The starting design is an 86-residue helical minibinder directed at a bacterial CheW-like domain-containing protein. All structures and binding outcomes described here are computational estimates, and none has been measured.

Target sequence: MPYPSTDDTMRKLALFESGNLLCGLDIAHVQEINKNIAVTVVHRAPEYVRGVINLRGEIVTVVDLRTKFGFEPLAQDAEAQIVIVKQGDENIGLLVDTVSDVVVADAKDIEPPPSNLAGGISHFFKGIYKLEHGLVAILNLDELISGELTNNR

Starting binder sequence: MTKQQKKAKKAFKKFLKLIKKFAKLFEKGEVDEKSELGKDVVKAYKYFMREYRKLGNDEEFKEEVKEYDKEFDKYHDLLFILKISN

In silico complex, binder last:
Amino acid sequence: MPYPSTDDTMRKLALFESGNLLCGLDIAHVQEINKNIAVTVVHRAPEYVRGVINLRGEIVTVVDLRTKFGFEPLAQDAEAQIVIVKQGDENIGLLVDTVSDVVVADAKDIEPPPSNLAGGISHFFKGIYKLEHGLVAILNLDELISGELTNNR
Amino acid sequence: MTKQQKKAKKAFKKFLKLIKKFAKLFEKGEVDEKSELGKDVVKAYKYFMREYRKLGNDEEFKEEVKEYDKEFDKYHDLLFILKISN
Repeated sequence: MPYPSTDDTMRKLALFESGNLLCGLDIAHVQEINKNIAVTVVHRAPEYVRGVINLRGEIVTVVDLRTKFGFEPLAQDAEAQIVIVKQGDENIGLLVDTVSDVVVADAKDIEPPPSNLAGGISHFFKGIYKLEHGLVAILNLDELISGELTNNR
Repeated sequence: MTKQQKKAKKAFKKFLKLIKKFAKLFEKGEVDEKSELGKDVVKAYKYFMREYRKLGNDEEFKEEVKEYDKEFDKYHDLLFILKISN
């Protein structure tokens, strides 16, 4: 019989940078990472939607994380990466500055984010995980994609 | 300590001095996260991390700065706020 799986409290986090933040997301949500793929602008989309890509025949919406967090967007000619994540049965692209490592985090060491963030963006994060001299902002994917910051709630 | 270790330790100390100063003024309402002092904290943190990364897994350095690490733990929330704001 197979051994029990890993400790229930251990999580693998894919890490990527957006502006001044090192962000993390449970690797189980990550489908693939695309580099240097052109994004087609969609003129009626919210400002945080960079556009769409054609991923093997599927049209995938690309969310600009810098814009979601209130950072200045990357220049159009900057080398950026798209992290394809799955929400339910749909794929969504996250435009990030760069993808870095995977870390294993003990869930017991994940702390809630500060509640007093300016601009009401604290709900985009579900936790903070301390690295030795840094921190990972763990994303709340459902909140990040839902658009719940608009005046319509 | 090596030259690089001393450089990284000095950078760590400077960062902690700045974030401690910022924390006191922020609690009094005299600065906010977008102030020049707040931006200076983020710059000092980035510089420290750049110098620290040059050390790799340096166990001697970790022991040398363990009191600084205890102080740093007090400020991880504030550092997050400063990083997202700047």

The binder meets the target mainly through helices 2 and 3. At one end of the interface, the target's loop residue His133 sits among binder Phe12, Phe48, Met49, Tyr52 and Phe72 and forms a hydrogen bond with binder Asp69. Nearby, binder Lys62 and Asp73 form salt bridges with target Glu132 and Lys130, respectively. Further along helix 3, binder Phe80, Ile81 and Ile84 cover a hydrophobic patch that includes target Leu21, Pro114, Leu117 and Phe125. Binder Lys46, Lys83 and Asn86 gather around target Asn20.

## Mutant 1: K83M

K83M gives a large increase in predicted affinity. The binder's original lysine, near the end of helix 3, rests against target Asn20 and makes a backbone hydrogen bond to it, while methionine keeps only the packing. Elsewhere, binder Tyr45 moves its hydrogen bond from the backbone of target His133 to that of Leu135, and binder Tyr45 and Met49 gain contact with target Gly134. An uncharged side chain probably suits the rim of the hydrophobic patch better, although the local contacts alone do not explain the size of the gain. This mutant becomes the template, the best design so far and the basis for further mutations.

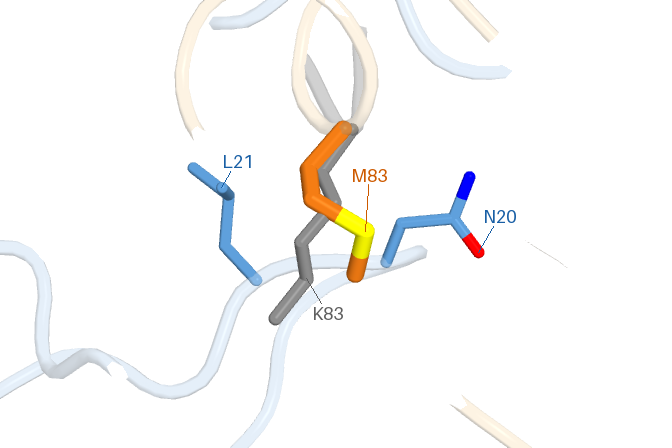
K83M beside target Asn20 and Leu21, with the old side chain in gray, the new one in orange and target residues in blue. Throughout, dashed lines are the polar contacts of just the one model drawn; the text goes by what most predictions agree on, which may be fewer bonds.

## Mutant 2: F80S

With F80S, predicted affinity is far lower than the template's. Binder Phe80 reaches from helix 3 to target Leu21, Pro114, Leu117, Phe125, Ile128 and Ala137, whereas the serine mutant cannot be placed reliably on the target. A small polar side chain presumably leaves this hydrophobic surface unfilled, which suggests that the ring is an anchor. Phe80 is retained.

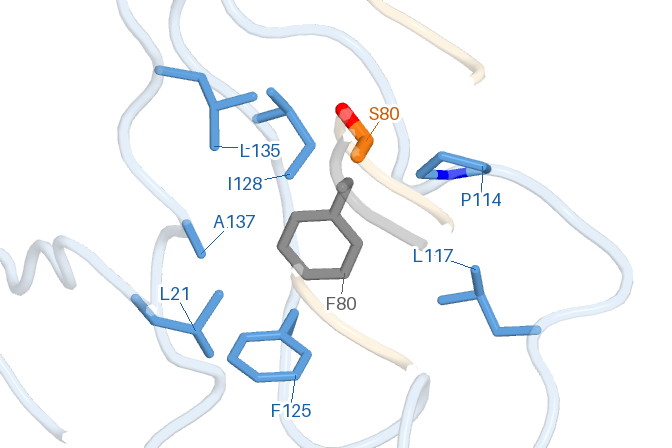
F80S among target Leu21, Pro114, Leu117, Phe125, Ile128, Leu135 and Ala137.

## Mutant 3: F12P

F12P is expected to hurt binding. Binder Phe12, in helix 1, lies against target His133, and proline makes no consistent contact in its place. Binder Val65 now reaches His133, but the hydrogen bonds from binder Tyr52 to target Glu132 and from binder His76 to target Glu111 disappear. Proline lacks a backbone amide hydrogen, so the cost may reflect a disturbed helix as well as the missing ring. The template is unchanged.

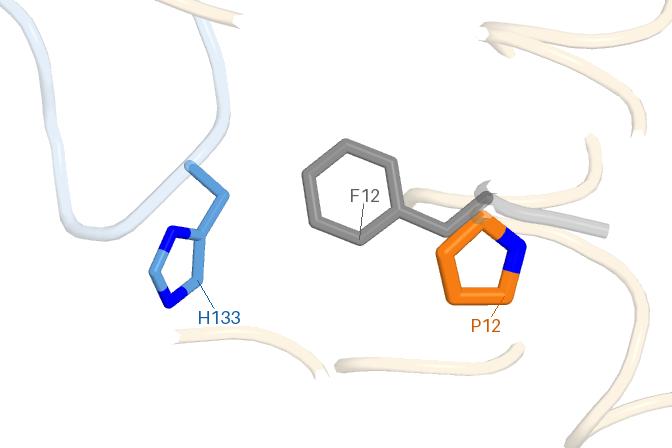
F12P next to target His133.

## Mutant 4: K46M/R53N/L79K/I84R

The combination K46M/R53N/L79K/I84R ranks far worse and yields no dependable model of the complex. In the template, binder Lys46 hydrogen-bonds to target Asn20, and binder Arg53 pairs with target Glu17. Binder Leu79 touches target Leu135, while binder Ile84 meets target Leu21, Phe69, Phe71 and Ile121. Placing positive charges on these nonpolar surfaces is a plausible cause, but it cannot be separated from the removal of the polar contacts. None of the mutations is kept.

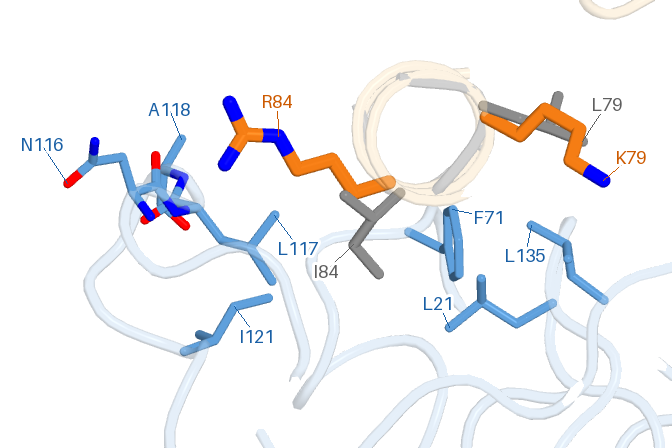
I84R and L79K, laid onto the template's pose, near target Leu21, Phe71, Leu117, Ile121 and Leu135.

## Mutant 5: F12E/K46I/F61P/I84E

Predicted affinity decreases sharply with F12E/K46I/F61P/I84E, and the binder's placement becomes uncertain. The mutations remove the Phe12 ring from beside target His133 and the Lys46 amine that bonds to target Asn20. Binder Phe61 only grazes His133, but proline there could distort helix 3, and glutamate at binder position 84 would face the hydrophobic patch. Any of these may contribute, and the set is discarded.

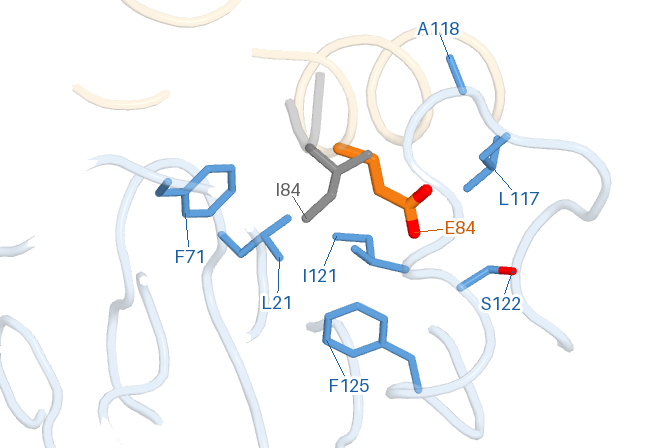
I84E with target Leu21, Phe71, Leu117, Ile121 and Phe125.

## Mutant 6: Y45S/K62N/D69Y/L79V

Y45S/K62N/D69Y/L79V has much lower predicted affinity. Binder Ser45 loses the tyrosine's contact with target Gly134 and its hydrogen bond to the Leu135 backbone. Binder Asn62 still touches target Glu132, without a salt bridge, and binder Val79 stays against target Leu135.

Binder Asp69 pairs with target Lys130 and hydrogen-bonds to His133 in the template. Tyrosine trades these interactions for a bond to the Lys130 backbone and packing against Lys130 and Glu132. The new contacts apparently fail to replace the polar network around this loop, though no single mutation is isolated. The template stands.

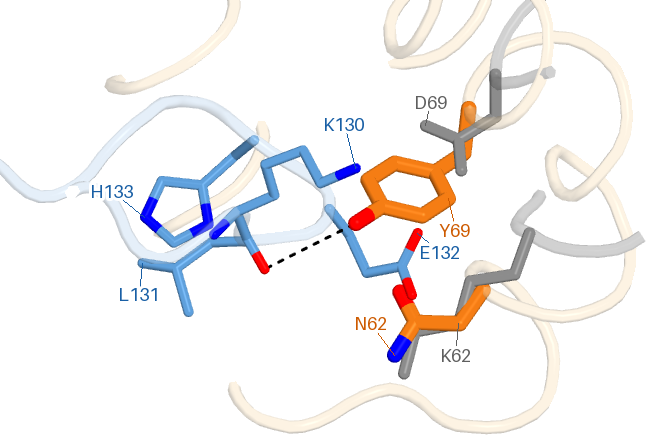
D69Y and K62N along target Lys130, Leu131, Glu132 and His133.

## Mutant 7: F72L/H76A/M83L/N86Q

Together, F72L/H76A/M83L/N86Q are expected to hurt binding greatly. Binder Leu72 keeps the phenylalanine's contacts with target Lys130 and His133 but no longer reaches Leu135. Binder Ala76 loses the histidine's hydrogen bond to target Glu111 and its contact with Lys130, and only brushes Leu135. A backbone hydrogen bond to target Asn20 appears at binder position 83 and vanishes at position 86. Thinner packing from the smaller side chains at 72 and 76 is one reasonable explanation. The mutant is not carried forward.

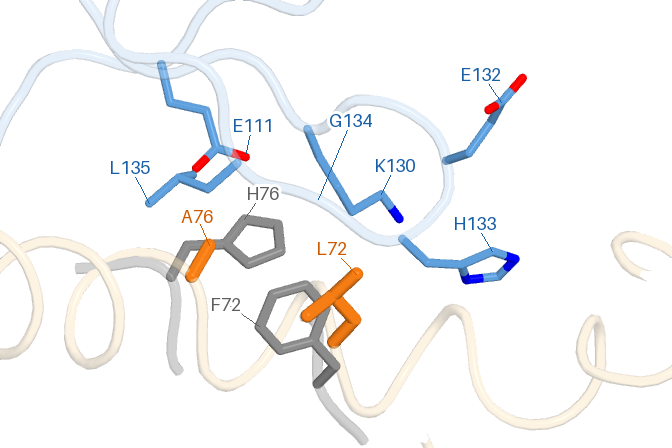
F72L and H76A facing target Glu111, Lys130, His133 and Leu135.

## Mutant 8: F48L/R53K/D73S/D77V

F48L/R53K/D73S/D77V ranks far worse, with no trustworthy bound arrangement. In the template, binder Phe48 adjoins target His133, and binder Arg53 and Asp73 form salt bridges with target Glu17 and Lys130. Binder Asp77 touches target Pro114 and lies near the like charge of Glu111. Valine should relieve that repulsion, but any benefit seems outweighed, perhaps by the loss of the Asp73 charge or the Phe48 ring. All four mutations are dropped.

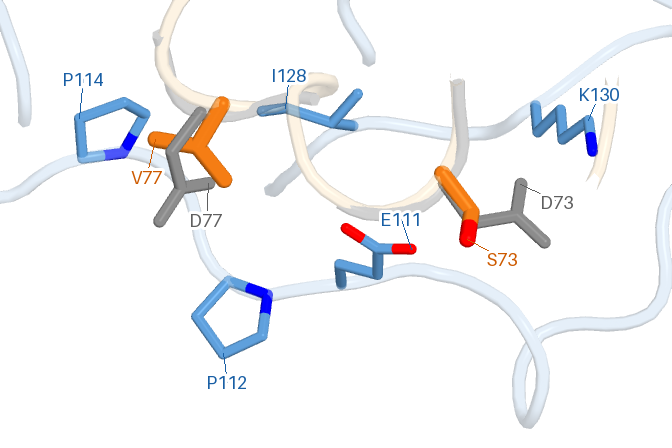
D77V and D73S, superimposed on the template's pose, with target Glu111, Pro112, Pro114, Ile128 and Lys130.

## Mutant 9: K62H/D73Y/F80I/M83T

For K62H/D73Y/F80I/M83T, predicted affinity is far lower, and no reliable complex emerges. The mutations at 62 and 73 remove the charges that pair with target Glu132 and Lys130, and threonine shortens the side chain next to target Asn20. Isoleucine keeps binder position 80 hydrophobic but may not span the patch as phenylalanine does. That reading agrees with F80S, although the accompanying mutations prevent a firm assignment. The template is retained.

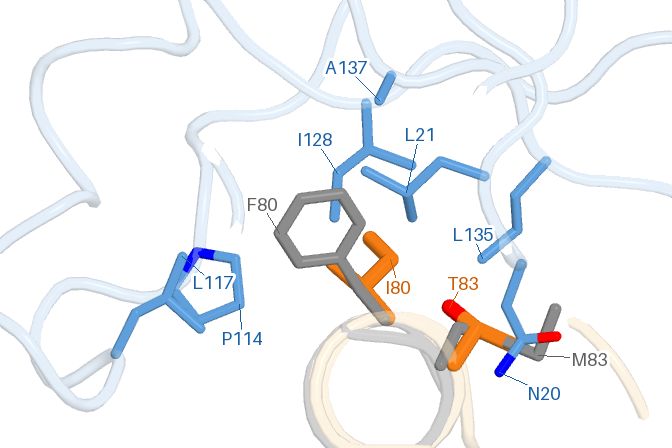
F80I and M83T, laid onto the template's pose, with target Asn20, Leu21, Pro114, Leu117 and Ile128.

## Mutant 10: D69Q

D69Q causes a large decrease in predicted affinity. Like the aspartate, binder Gln69 touches and hydrogen-bonds to target His133, and it adds a bond to that residue's backbone. Being neutral, however, it loses the salt bridge to target Lys130. Packing between binder Met49 and target His133, and between binder Tyr52 and target Glu132, also lapses. This single mutation suggests that a short, negatively charged side chain matters more here than an added hydrogen bond. Asp69 stays.

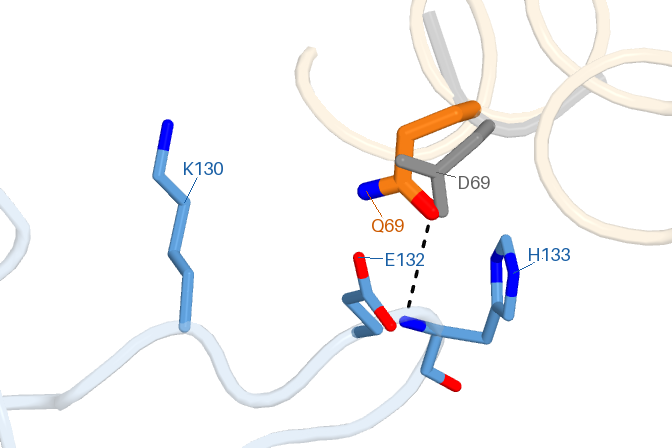
D69Q beside target Lys130, Glu132 and His133.

## Mutant 11: N86T

N86T leaves predicted affinity essentially unchanged. The binder's terminal asparagine makes a backbone hydrogen bond to target Asn20, and threonine also hydrogen-bonds to that residue. Binder Met83 gains a contact with target Leu21, without evident benefit. Either small polar residue appears adequate at the chain end, and the template keeps Asn86.

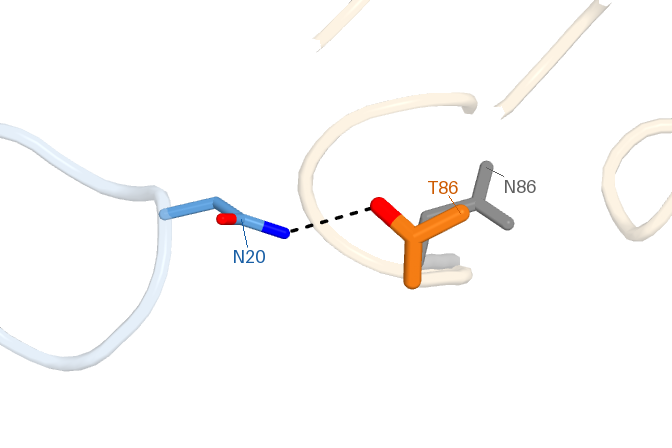
N86T next to target Asn20.

## Mutant 12: F12Y/Y52H/D69Y/F72L

The F12Y/Y52H/D69Y/F72L mutant ranks worse than the template. Binder Tyr12 exchanges contact with target His133 for a hydrogen bond to the Glu132 backbone, while binder His52 keeps His133 but loses Glu132. Binder Tyr69 lies along target Lys130, Leu131 and Glu132 without the aspartate's salt bridge or hydrogen bond. Binder Leu72 gives up target Lys130, His133 and Leu135 and only skims Gly134. The result fits a preference for Asp69, though the penalty is milder than for D69Q alone and the contacts do not clearly show why. The set is not adopted.

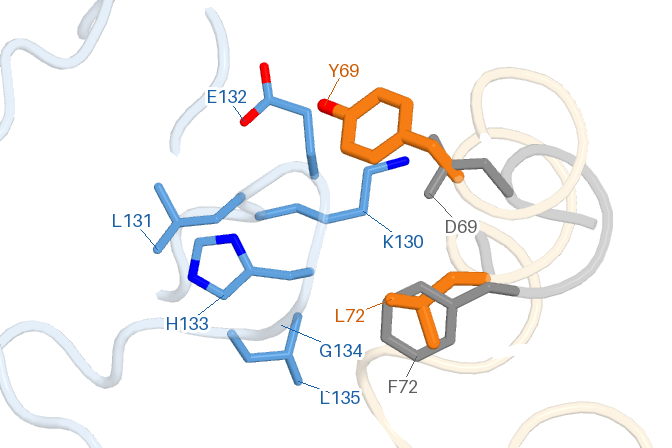
D69Y and F72L against the target segment from Lys130 to Leu135.

## Mutant 13: K62S

With K62S, predicted affinity increases. Binder Lys62, early in helix 3, forms a salt bridge with target Glu132, whereas serine hydrogen-bonds to target His133. Binder Phe12 and Phe72 lose their contacts with that histidine. A short side chain may form its bond at less cost in flexibility than a long lysine, and exposed salt bridges often contribute little, but the contacts explain the gain only in part. K62S joins K83M in the new template.

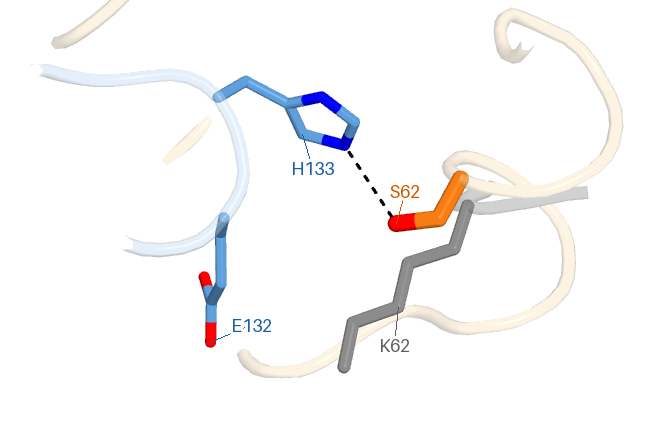
K62S beside target Glu132 and His133.

## Mutant 14: L25K/Y52N/G56K/M83L

L25K/Y52N/G56K/M83L is expected to help binding. Binder Leu83 keeps the methionine's contact with target Asn20, adds a backbone hydrogen bond to it and reaches target Leu21. Binder Asn52 bonds to the backbone of target Glu132, replacing the tyrosine's bond to that residue and its packing against Glu132 and His133. Binder Phe12 and Phe72 regain contact with target His133.

Binder positions 25 and 56 have no persistent target contact before or after, so any effect of theirs is probably indirect. Leucine may fit the hydrophobic rim well, but M83L is never tested alone and also occurs in the poorly ranked mutant 7. All four mutations enter the template.

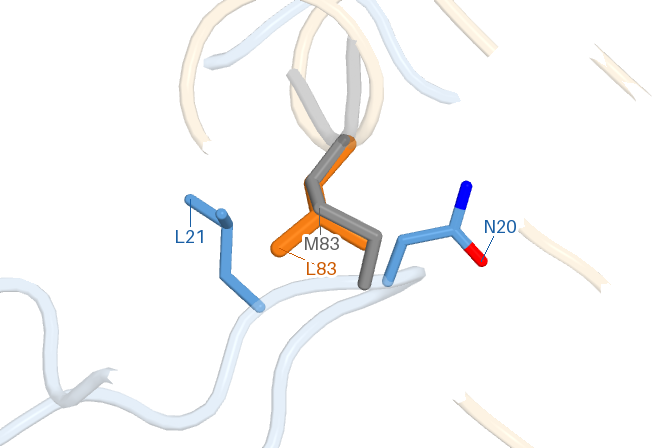
M83L with target Asn20 and Leu21.

## Mutant 15: I84V

I84V ranks about level with the template. Binder Ile84 contacts target Leu21, Phe69, Leu117, Ile121 and Phe125, and the shorter valine keeps the aliphatic partners while losing the phenylalanines. The position seems to tolerate a slightly smaller nonpolar side chain. Ile84 remains in the template.

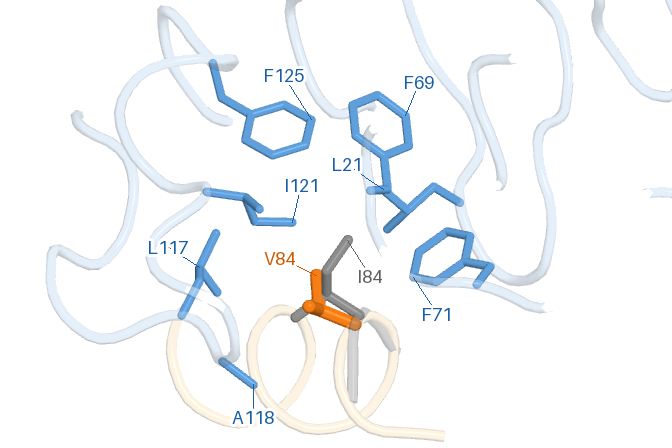
I84V among target Leu21, Phe69, Phe71, Leu117, Ile121 and Phe125.

## Mutant 16: K46L

Predicted affinity is about the same with K46L. Binder Lys46, in helix 2, hydrogen-bonds to target Asn20, whereas leucine simply rests against it. The backbone hydrogen bond from binder Asn86 to Asn20 is also lost. These bonds may contribute little, or the new packing may offset their loss. The mutation is not kept.

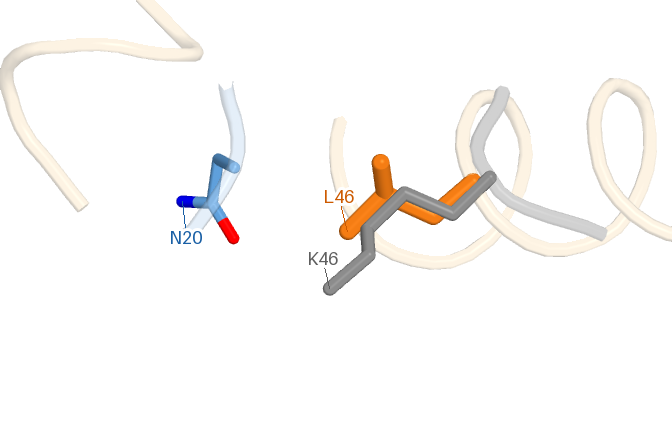
K46L next to target Asn20.

## The resulting design

The best design is mutant 14, which differs from the start by L25K/Y52N/G56K/K62S/K83L. Its predicted affinity is far higher than that of the starting design, and its interface is modelled with confidence.

Final binder sequence: MTKQQKKAKKAFKKFLKLIKKFAKKFEKGEVDEKSELGKDVVKAYKYFMRENRKLKNDEEFSEEVKEYDKEFDKYHDLLFILLISN

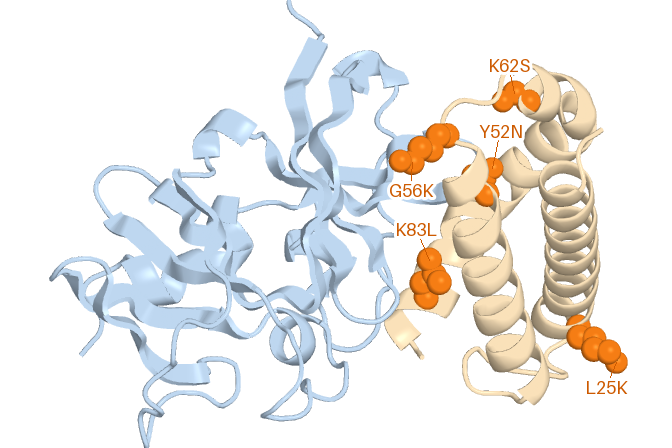
The final complex, with the target in pale blue, the binder in pale orange and side chains that differ from the start as orange spheres.

## What the target favors

The predictions favor a binder that holds both the hydrophobic patch and the segment around target His133. On the patch, they favor a large aromatic side chain at binder position 80 and an aliphatic one at 84, where isoleucine and valine rank alike. At binder position 83, beside target Asn20 and Leu21, methionine is strongly preferred to lysine, and the best design carries leucine.

Around target His133, the clearest preferences are for binder Asp69, which links that histidine to target Lys130, for serine over lysine at binder position 62, and for phenylalanine over proline at 12. Binder Tyr45, Phe48, Arg53, Phe72, Asp73, His76 and Leu79 supply further packing and polar contacts, although they are changed only in combinations and their individual value is uncertain. Binder positions 46 and 86 tolerate the single substitutions tried.

The predictions argue against a small polar residue at binder position 80, loss of the negative charge at 69, and proline within the helices. With less certainty, they also disfavor charged side chains at 79 and 84 and smaller ones at 72 and 76.